# Fitting a helical minibinder to a DUF5067 domain

This site poses a mixed chemical problem. Exposed hydrophobic side chains need covering, but they are spread over helices, strands and loops, with lysines and acidic residues among them. A binder has to bury the greasy parts without stranding the polar ones. The target is a DUF5067 domain-containing protein from the Terrabacteria group, possibly a single domain of it.

Target sequence: NAPAAALAEASFEDNVLTTKDVTIKITDVKTIPVGEKGNEHGKEPVIAFWYDTTNVSGKETDPMTAWIFLFAAYQDNDPNAENKLGVGSLPDAAFLDSQTSKIKKGGTVTNAVAYELSDTTTPVKLVASTILQDEIGSMTFELK

Starting binder, 64 residues: SKYTNKEVFEIAENLTDEIKKILVKTYKELRKAGYSNKESLEIVEDEKDEFSKSLLKLVIKLLN

A model of the two together, with the target as the first chain:
């Protein structure tokens, strides 16, 4: 069964997502208050993820599209509705160019991404899913 | 640029959410039409790759 085989070939554990096409390693996670470096113009505090994307298969890929096709972030703070977090601004200006860089087969490019927090106490759940939206795995990040 | 980085990423994520729905629907339709799991996934993966290329081009245009 293709969906089951796809799940068997992918994993998300210990901050590393592995698929047949890419490996994404989360290298740092920080909350950034409103007005601080990386969130200078934001209206809400954010959680920011730094990550390395490695092109395994050689299919055309870049850090931004790889992340957004694979990940979504949530805070479970509403008993009646799923609370999917919206994206924030690029939290690290060092990656202005690299966020859209095409990654060579076997190459690795660093990026960062931010999500706007809906509160500052509920842990953030980061979920990785296949293109058919079957969950590969999830990790929970406590807010500090 | 006329768009902030945040606005561009919001547009990209919203489009990606819709693309994901389309890919799941396409997979189900192919299976109903008699394509195997492997054939259906290959087609959907090719569609995703084309969407990714188009999305990247749009993002680069909006950021510039």

All structures and effects here are computed predictions, not measurements. Each design mutates the running best, initially the starting binder, and is compared with it.

## Design 1: Y27F

The Y27F mutant is predicted to preserve binding. Y27, on the binder's first helix, rests against the target's P3 and L132. Phenylalanine loses the P3 contact but keeps L132, so the hydroxyl seems dispensable. The starting binder remains the running best.

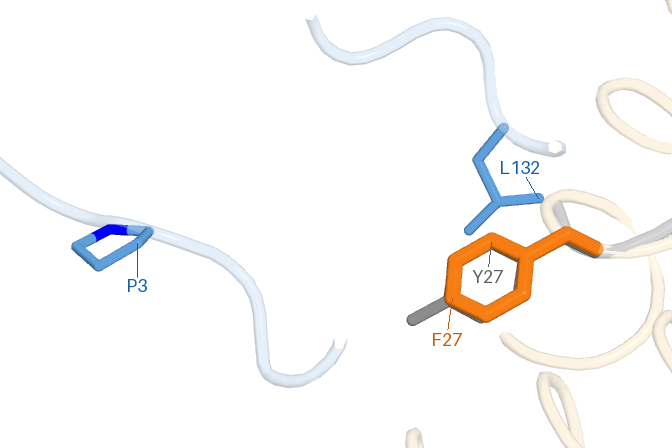
Y27F beside target P3 and L132, with the old side chain gray, the new one orange and target residues blue. Each close-up shows one of several predicted models, with close polar atoms joined by dashes; the text follows the consensus of the predictions, so the two can differ.

## Design 2: N14S+D17E

In the models, N14S+D17E appears to boost binding. Position 14, in helix 1, has no consistent target contact either way. Position 17 keeps its salt bridge to target K84, and binder F9 picks up target S89. Glutamate's extra reach may make the ion pair easier to form, but neither mutation is tested alone. Both carry forward.

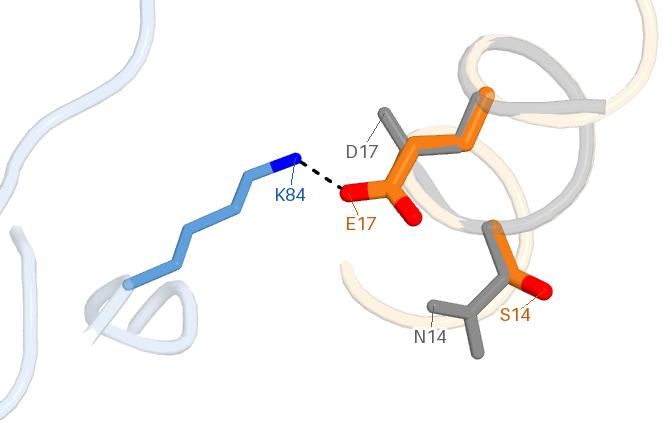
N14S+D17E, shown with target K84.

## Design 3: E45A+L63A

With E45A+L63A applied, predicted binding is maintained. In helix 2, alanine gives up E45's salt bridge to target K20 and only grazes target I131. Binder L63 loses its faint contact with target Q99 and T100, while binder N5 and F9 exchange some partners. The salt bridge looks expendable, perhaps because water competes well for those charges. Neither mutation is kept.

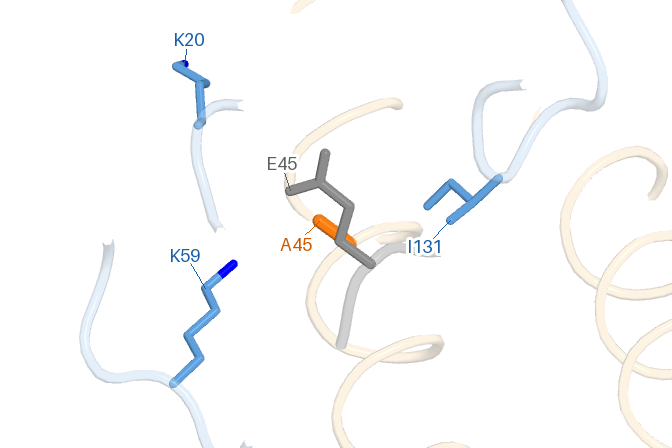
E45A with target K20, K59 and I131.

## Design 4: Y27G

Placed in the running best, Y27G is predicted to be highly unfavorable to binding. Glycine leaves nothing against target L132, and contacts shift as far away as binder N5, K6 and F9. Since phenylalanine is tolerated, the likely cost is the missing ring, possibly compounded by glycine's poor helix propensity. Y27 stays.

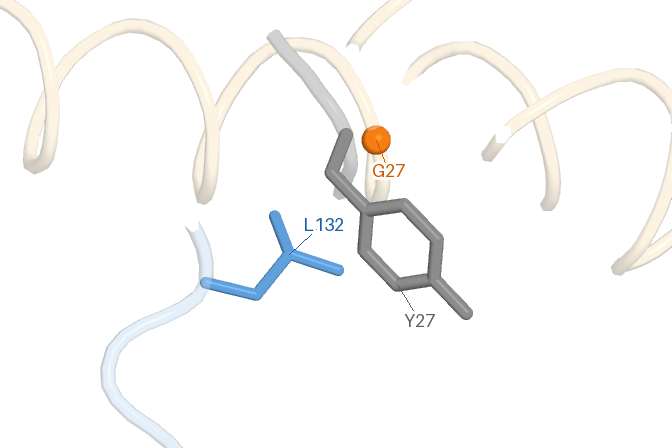
Y27G next to target L132.

## Design 5: E10A+E45P

The change is E10A+E45P, and the modelled hold on the target is looser. Position 10, in helix 1, brushes target V87 before and after. Proline removes the salt bridge to target K20, and binder L41 loses target L132. Alanine at 45 loses that bridge without apparent harm, so I suspect proline, which lacks a backbone NH, is distorting helix 2. A contribution from E10A cannot be excluded, and both are dropped.

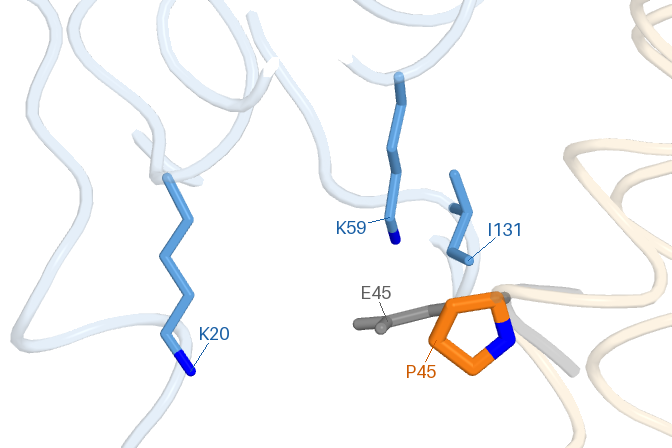
E45P with target K20, K59 and I131.

## Design 6: F9Y+K53H

The F9Y+K53H mutant shows enhanced binding in the prediction. In helix 1, tyrosine keeps phenylalanine's contacts with target M64, V87 and L90, trades S89 for V113, and hydrogen-bonds to Q99. In helix 2, histidine stays against target E60 and adds a hydrogen bond to it.

Each mutation supplies a polar interaction while retaining packing, a plausible source of the gain, though their shares cannot be separated. This becomes the running best.

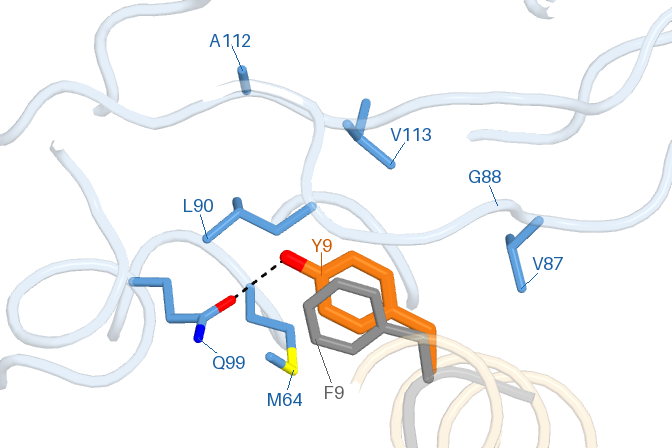
F9Y among target M64, V87, G88, L90, Q99, A112 and V113.

## Design 7: K6V+Y9L

Computationally, K6V+Y9L appears to compromise binding severely. Binder K6 had lain along target G88 and S89 and formed a salt bridge with E116, while Y9 covered the patch around target M64 and V87. Neither replacement holds a consistent contact, and the binder shifts its pose. Removing a charge and a ring together probably unseats this end of helix 1. Both are discarded.

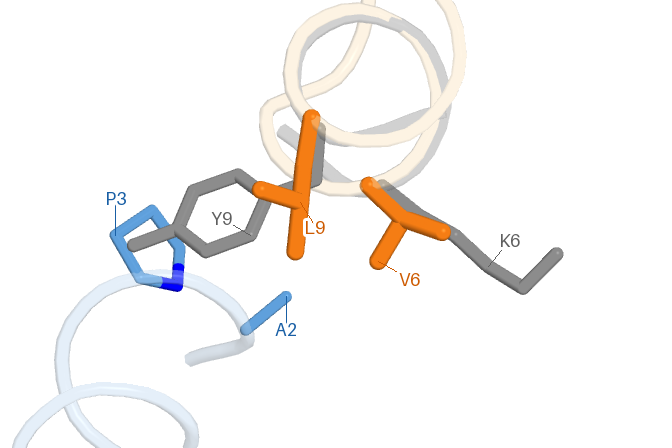
K6V+Y9L with target A2 and P3, the old binder laid onto the new pose.

## Design 8: I19V+Y27S

With I19V+Y27S applied, binding is expected to be reduced. Both mutations shorten helix 1 side chains: valine no longer reaches target F69, and serine hardly meets target L132. Lost hydrophobic cover is the likely cause. That fits the glycine result at 27, although I19V may share the cost. The running best is unchanged.

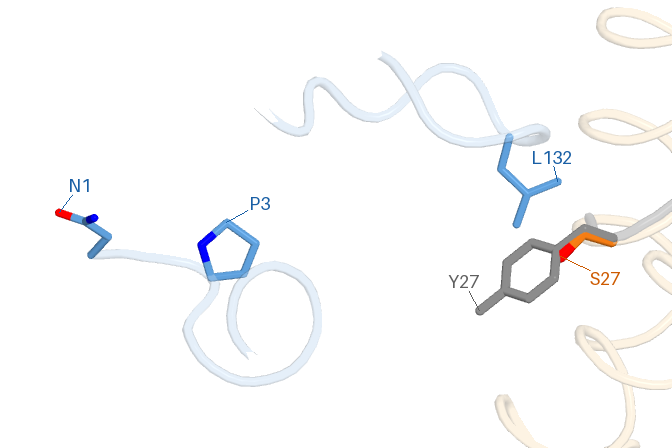
Y27S with target N1, P3 and L132.

## Design 9: V24I+D49M

It seems that V24I+D49M is inconsequential for predicted binding. Isoleucine in helix 1 meets the same target residues as valine, L132 and Q133. Methionine in helix 2 gives up the salt bridge to target K59 but lies against K59 and E60, so packing may compensate for the ion pair. Neither is adopted.

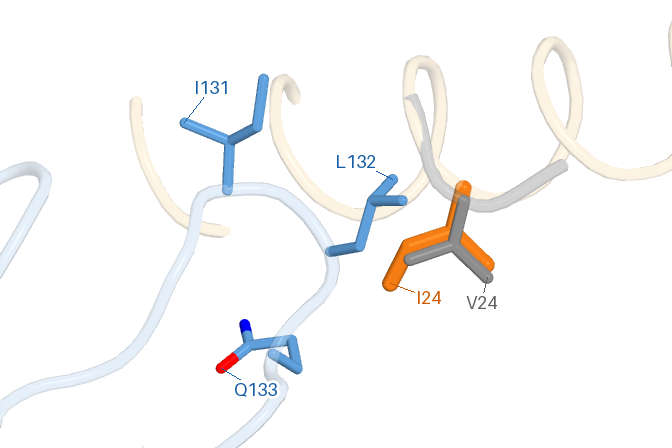
V24I beside target I131, L132 and Q133.

## Design 10: T16V

The mutation is T16V, and the computed grip on the target is tighter. Position 16, midway along helix 1, sits against target I68 and F69 before and after. Valine is nearly threonine's shape, with a methyl replacing the hydroxyl, so it probably avoids the cost of burying a polar group against hydrocarbon. Binder N5 also gains a hydrogen bond to target Q99. T16V joins the running best.

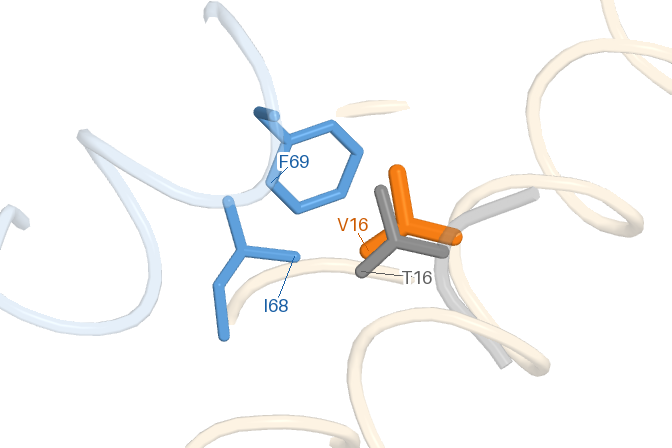
T16V against target I68 and F69.

## Design 11: Y27F

On this background, the Y27F mutant has its predicted binding preserved. Phenylalanine retains contact with both P3 and L132 of the target, again suggesting that the ring does the work. The running best keeps tyrosine.

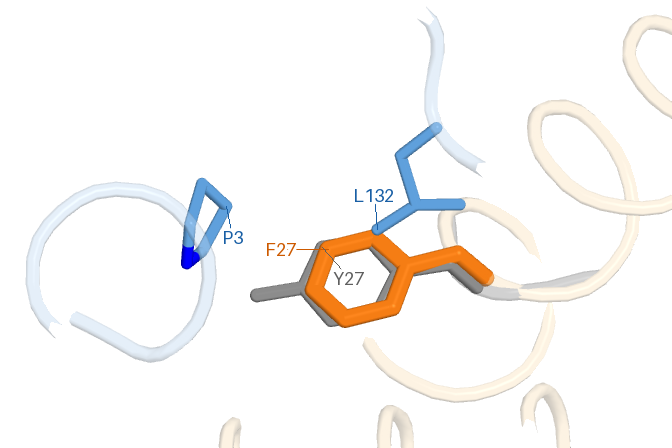
Y27F with target P3 and L132.

## Design 12: L55V

According to the models, L55V appears to be neutral. Leucine in helix 2 contacts target T65 and F69, whereas the shorter valine only skims T65. Neighboring binder L56 gains contact with T65, which may offset the loss. L55 is retained.

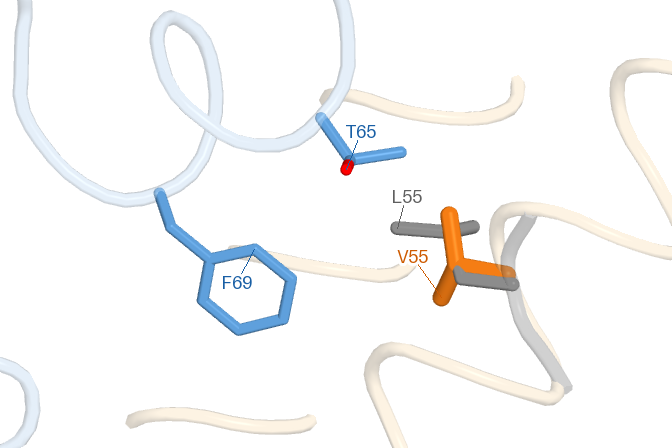
L55V near target T65 and F69.

## Design 13: V44L+L56Q

With V44L+L56Q applied to helix 2, modelled binding is reduced. Leucine at 44 turns a marginal contact with target L132 into a firmer one. Glutamine at 56 stays near target D62 and K102, and hydrogen-bonds to D62 and the T100 backbone. Meanwhile, binder H53 loses packing against target E60, and binder K20 loses its bond to the target's T130 backbone.

The new hydrogen bonds may not repay glutamine's desolvation, or the larger residue at 44 may nudge the helix. Both are rejected.

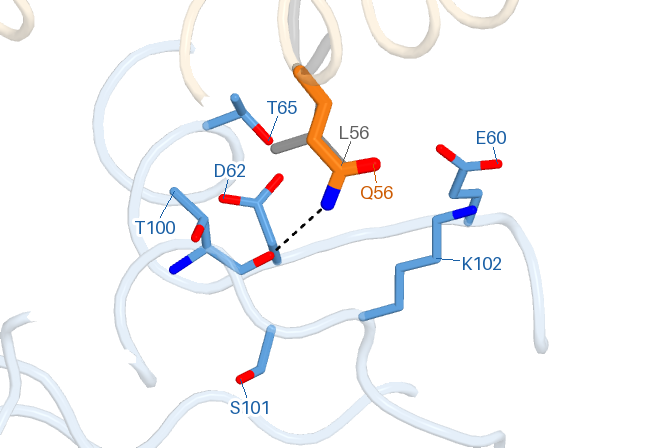
L56Q with target E60, D62, T65, T100, S101 and K102.

## Design 14: E13W+S52Y

In the running best, E13W+S52Y seems inconsequential for predicted binding. Tryptophan in helix 1 keeps target I68 and adds V87 and Y115. Tyrosine in helix 2 extends serine's F69 contact across target E60, T61, T65 and A66, hydrogen-bonding to D62 and nearby backbone.

Against that, binder N5 loses target L90, binder L55 loses target T65, and binder K48 approaches the like-charged target K59. The rings may displace as much as they add. Neither is kept.

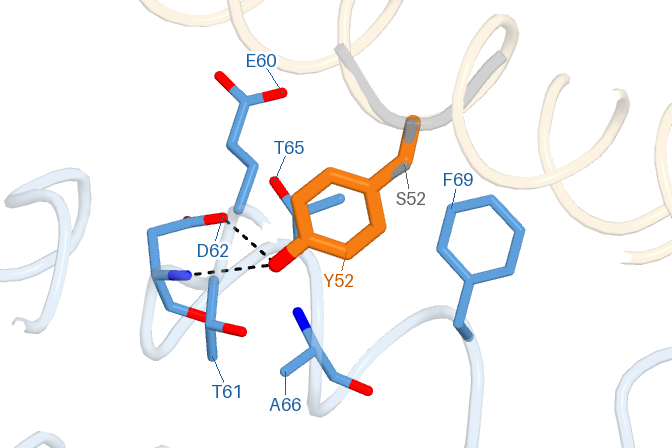
S52Y with target E60, T61, D62, T65, A66 and F69.

## Design 15: K21R+L23F

The change is K21R+L23F, and the predicted hold is neither tighter nor looser. Both lie in helix 1. Arginine, like lysine, only brushes target Q133, and phenylalanine takes over leucine's contact with target I131. Similar chemistry meeting the same partners fits the unchanged result. The running best stands.

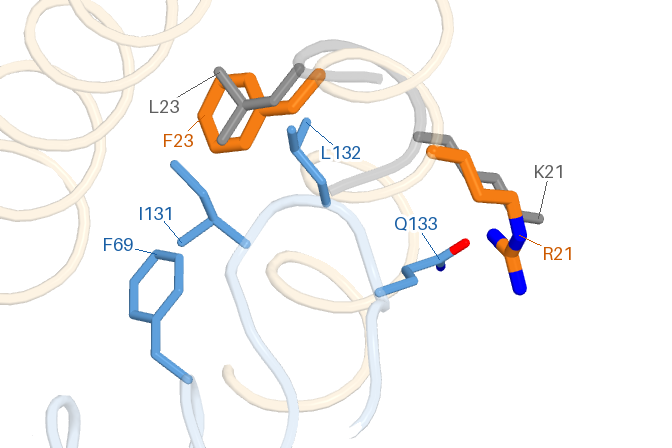
K21R+L23F with target F69, I131, L132 and Q133.

## Design 16: S52N

For the S52N mutant, computed binding is preserved. Asparagine stays against target F69 and adds a hydrogen bond to T65, while binder Y9 gains one to target N111. These bonds may simply replace ones to water. Serine stays.

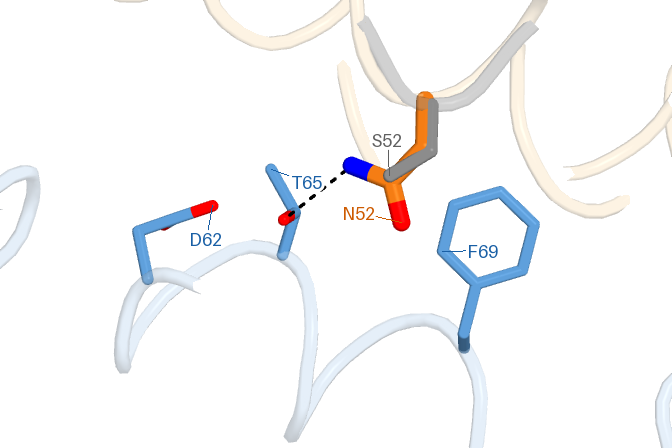
S52N with target D62, T65 and F69.

## Design 17: A12M+K20E

In the prediction, A12M+K20E appears to compromise binding. Methionine expands position 12's light touch on target I68 to include M64 and T65. Further along helix 1, binder K20 had hydrogen-bonded to the target's F69 and T130 backbone while lying against F69, I131 and Q133. Glutamate keeps only Q133, with a hydrogen bond to it.

A carboxylate cannot donate hydrogen bonds to backbone carbonyls as lysine can, making K20E the likelier cause, though it is not isolated. Both are dropped.

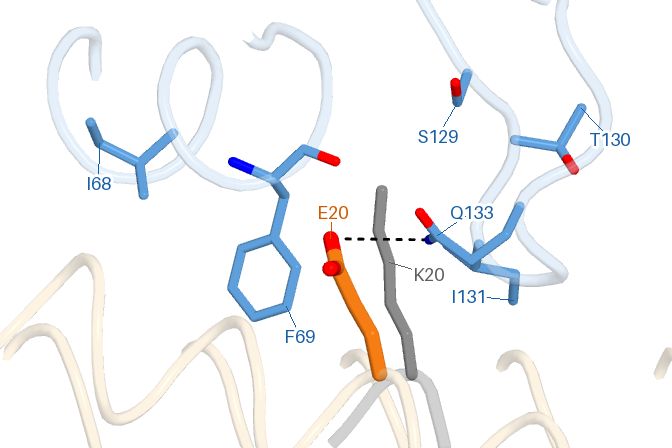
K20E with target I68, F69, S129, T130, I131 and Q133.

## Design 18: N5L+D49L

With N5L+D49L applied, binding is expected to be maintained. Leucine at 5, early in helix 1, keeps target L90 and swaps the Q99 hydrogen bond for contact with L96. Leucine at 49 abandons the salt bridge to target K59 and rests against E60. The polar losses and packing gains may roughly cancel, and neither mutation carries forward.

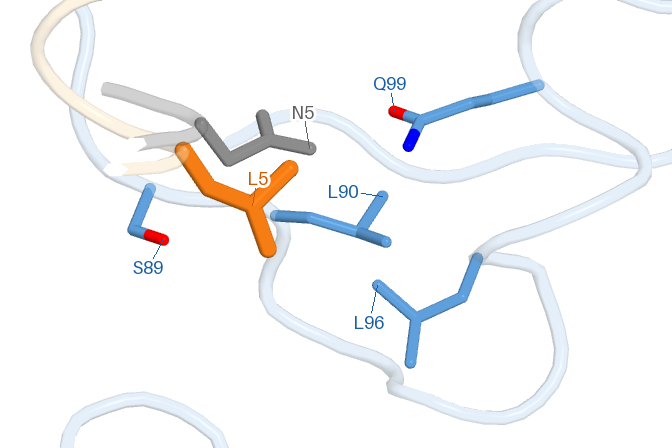
N5L with target S89, L90, L96 and Q99.

## What this target wants

The best design overall is design 10, carrying F9Y+N14S+T16V+D17E+K53H. It is predicted to bind far better than the starting binder, with a confidently modelled interface.

Final sequence: SKYTNKEVYEIAESLVEEIKKILVKTYKELRKAGYSNKESLEIVEDEKDEFSHSLLKLVIKLLN

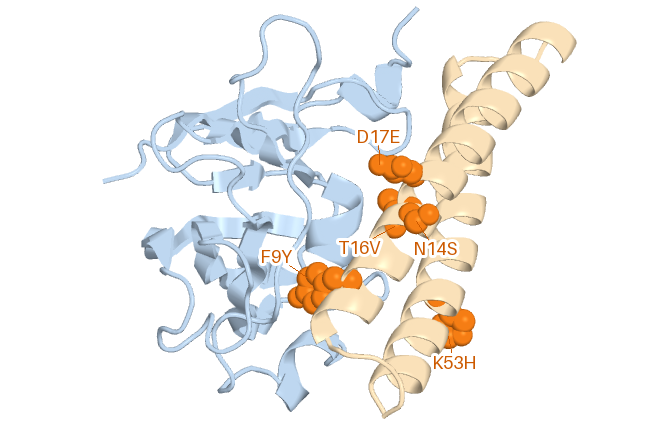
The final complex, with the target pale blue, the binder pale orange and side chains that differ from the start as orange spheres.

The predictions favor a hydrophobic stripe along binder helix 1: tyrosine at 9 against target M64, I68, V87 and V113, valine at 16 against target I68 and F69, and an aromatic ring at 27 against target L132. Binder I19 and L56 also look worth keeping, although they are only mutated in pairs.

With the same caveat, the favored polar residues are binder K6 facing target E116, binder E17 facing target K84, binder H53 facing target E60, and binder K20 donating hydrogen bonds to the target backbone. Binder positions 5, 13, 21, 23, 24, 49, 52, 55 and 63 tolerate the substitutions tried, as does 45 with alanine.

The models argue against glycine at 27 and, less directly, against serine there, proline at 45, glutamate at 20, glutamine at 56, or shrinking 6 and 9 together. Extra bulk and extra hydrogen bonds do not reliably improve predicted binding, so aim first to match each side chain's polarity to the surface it covers.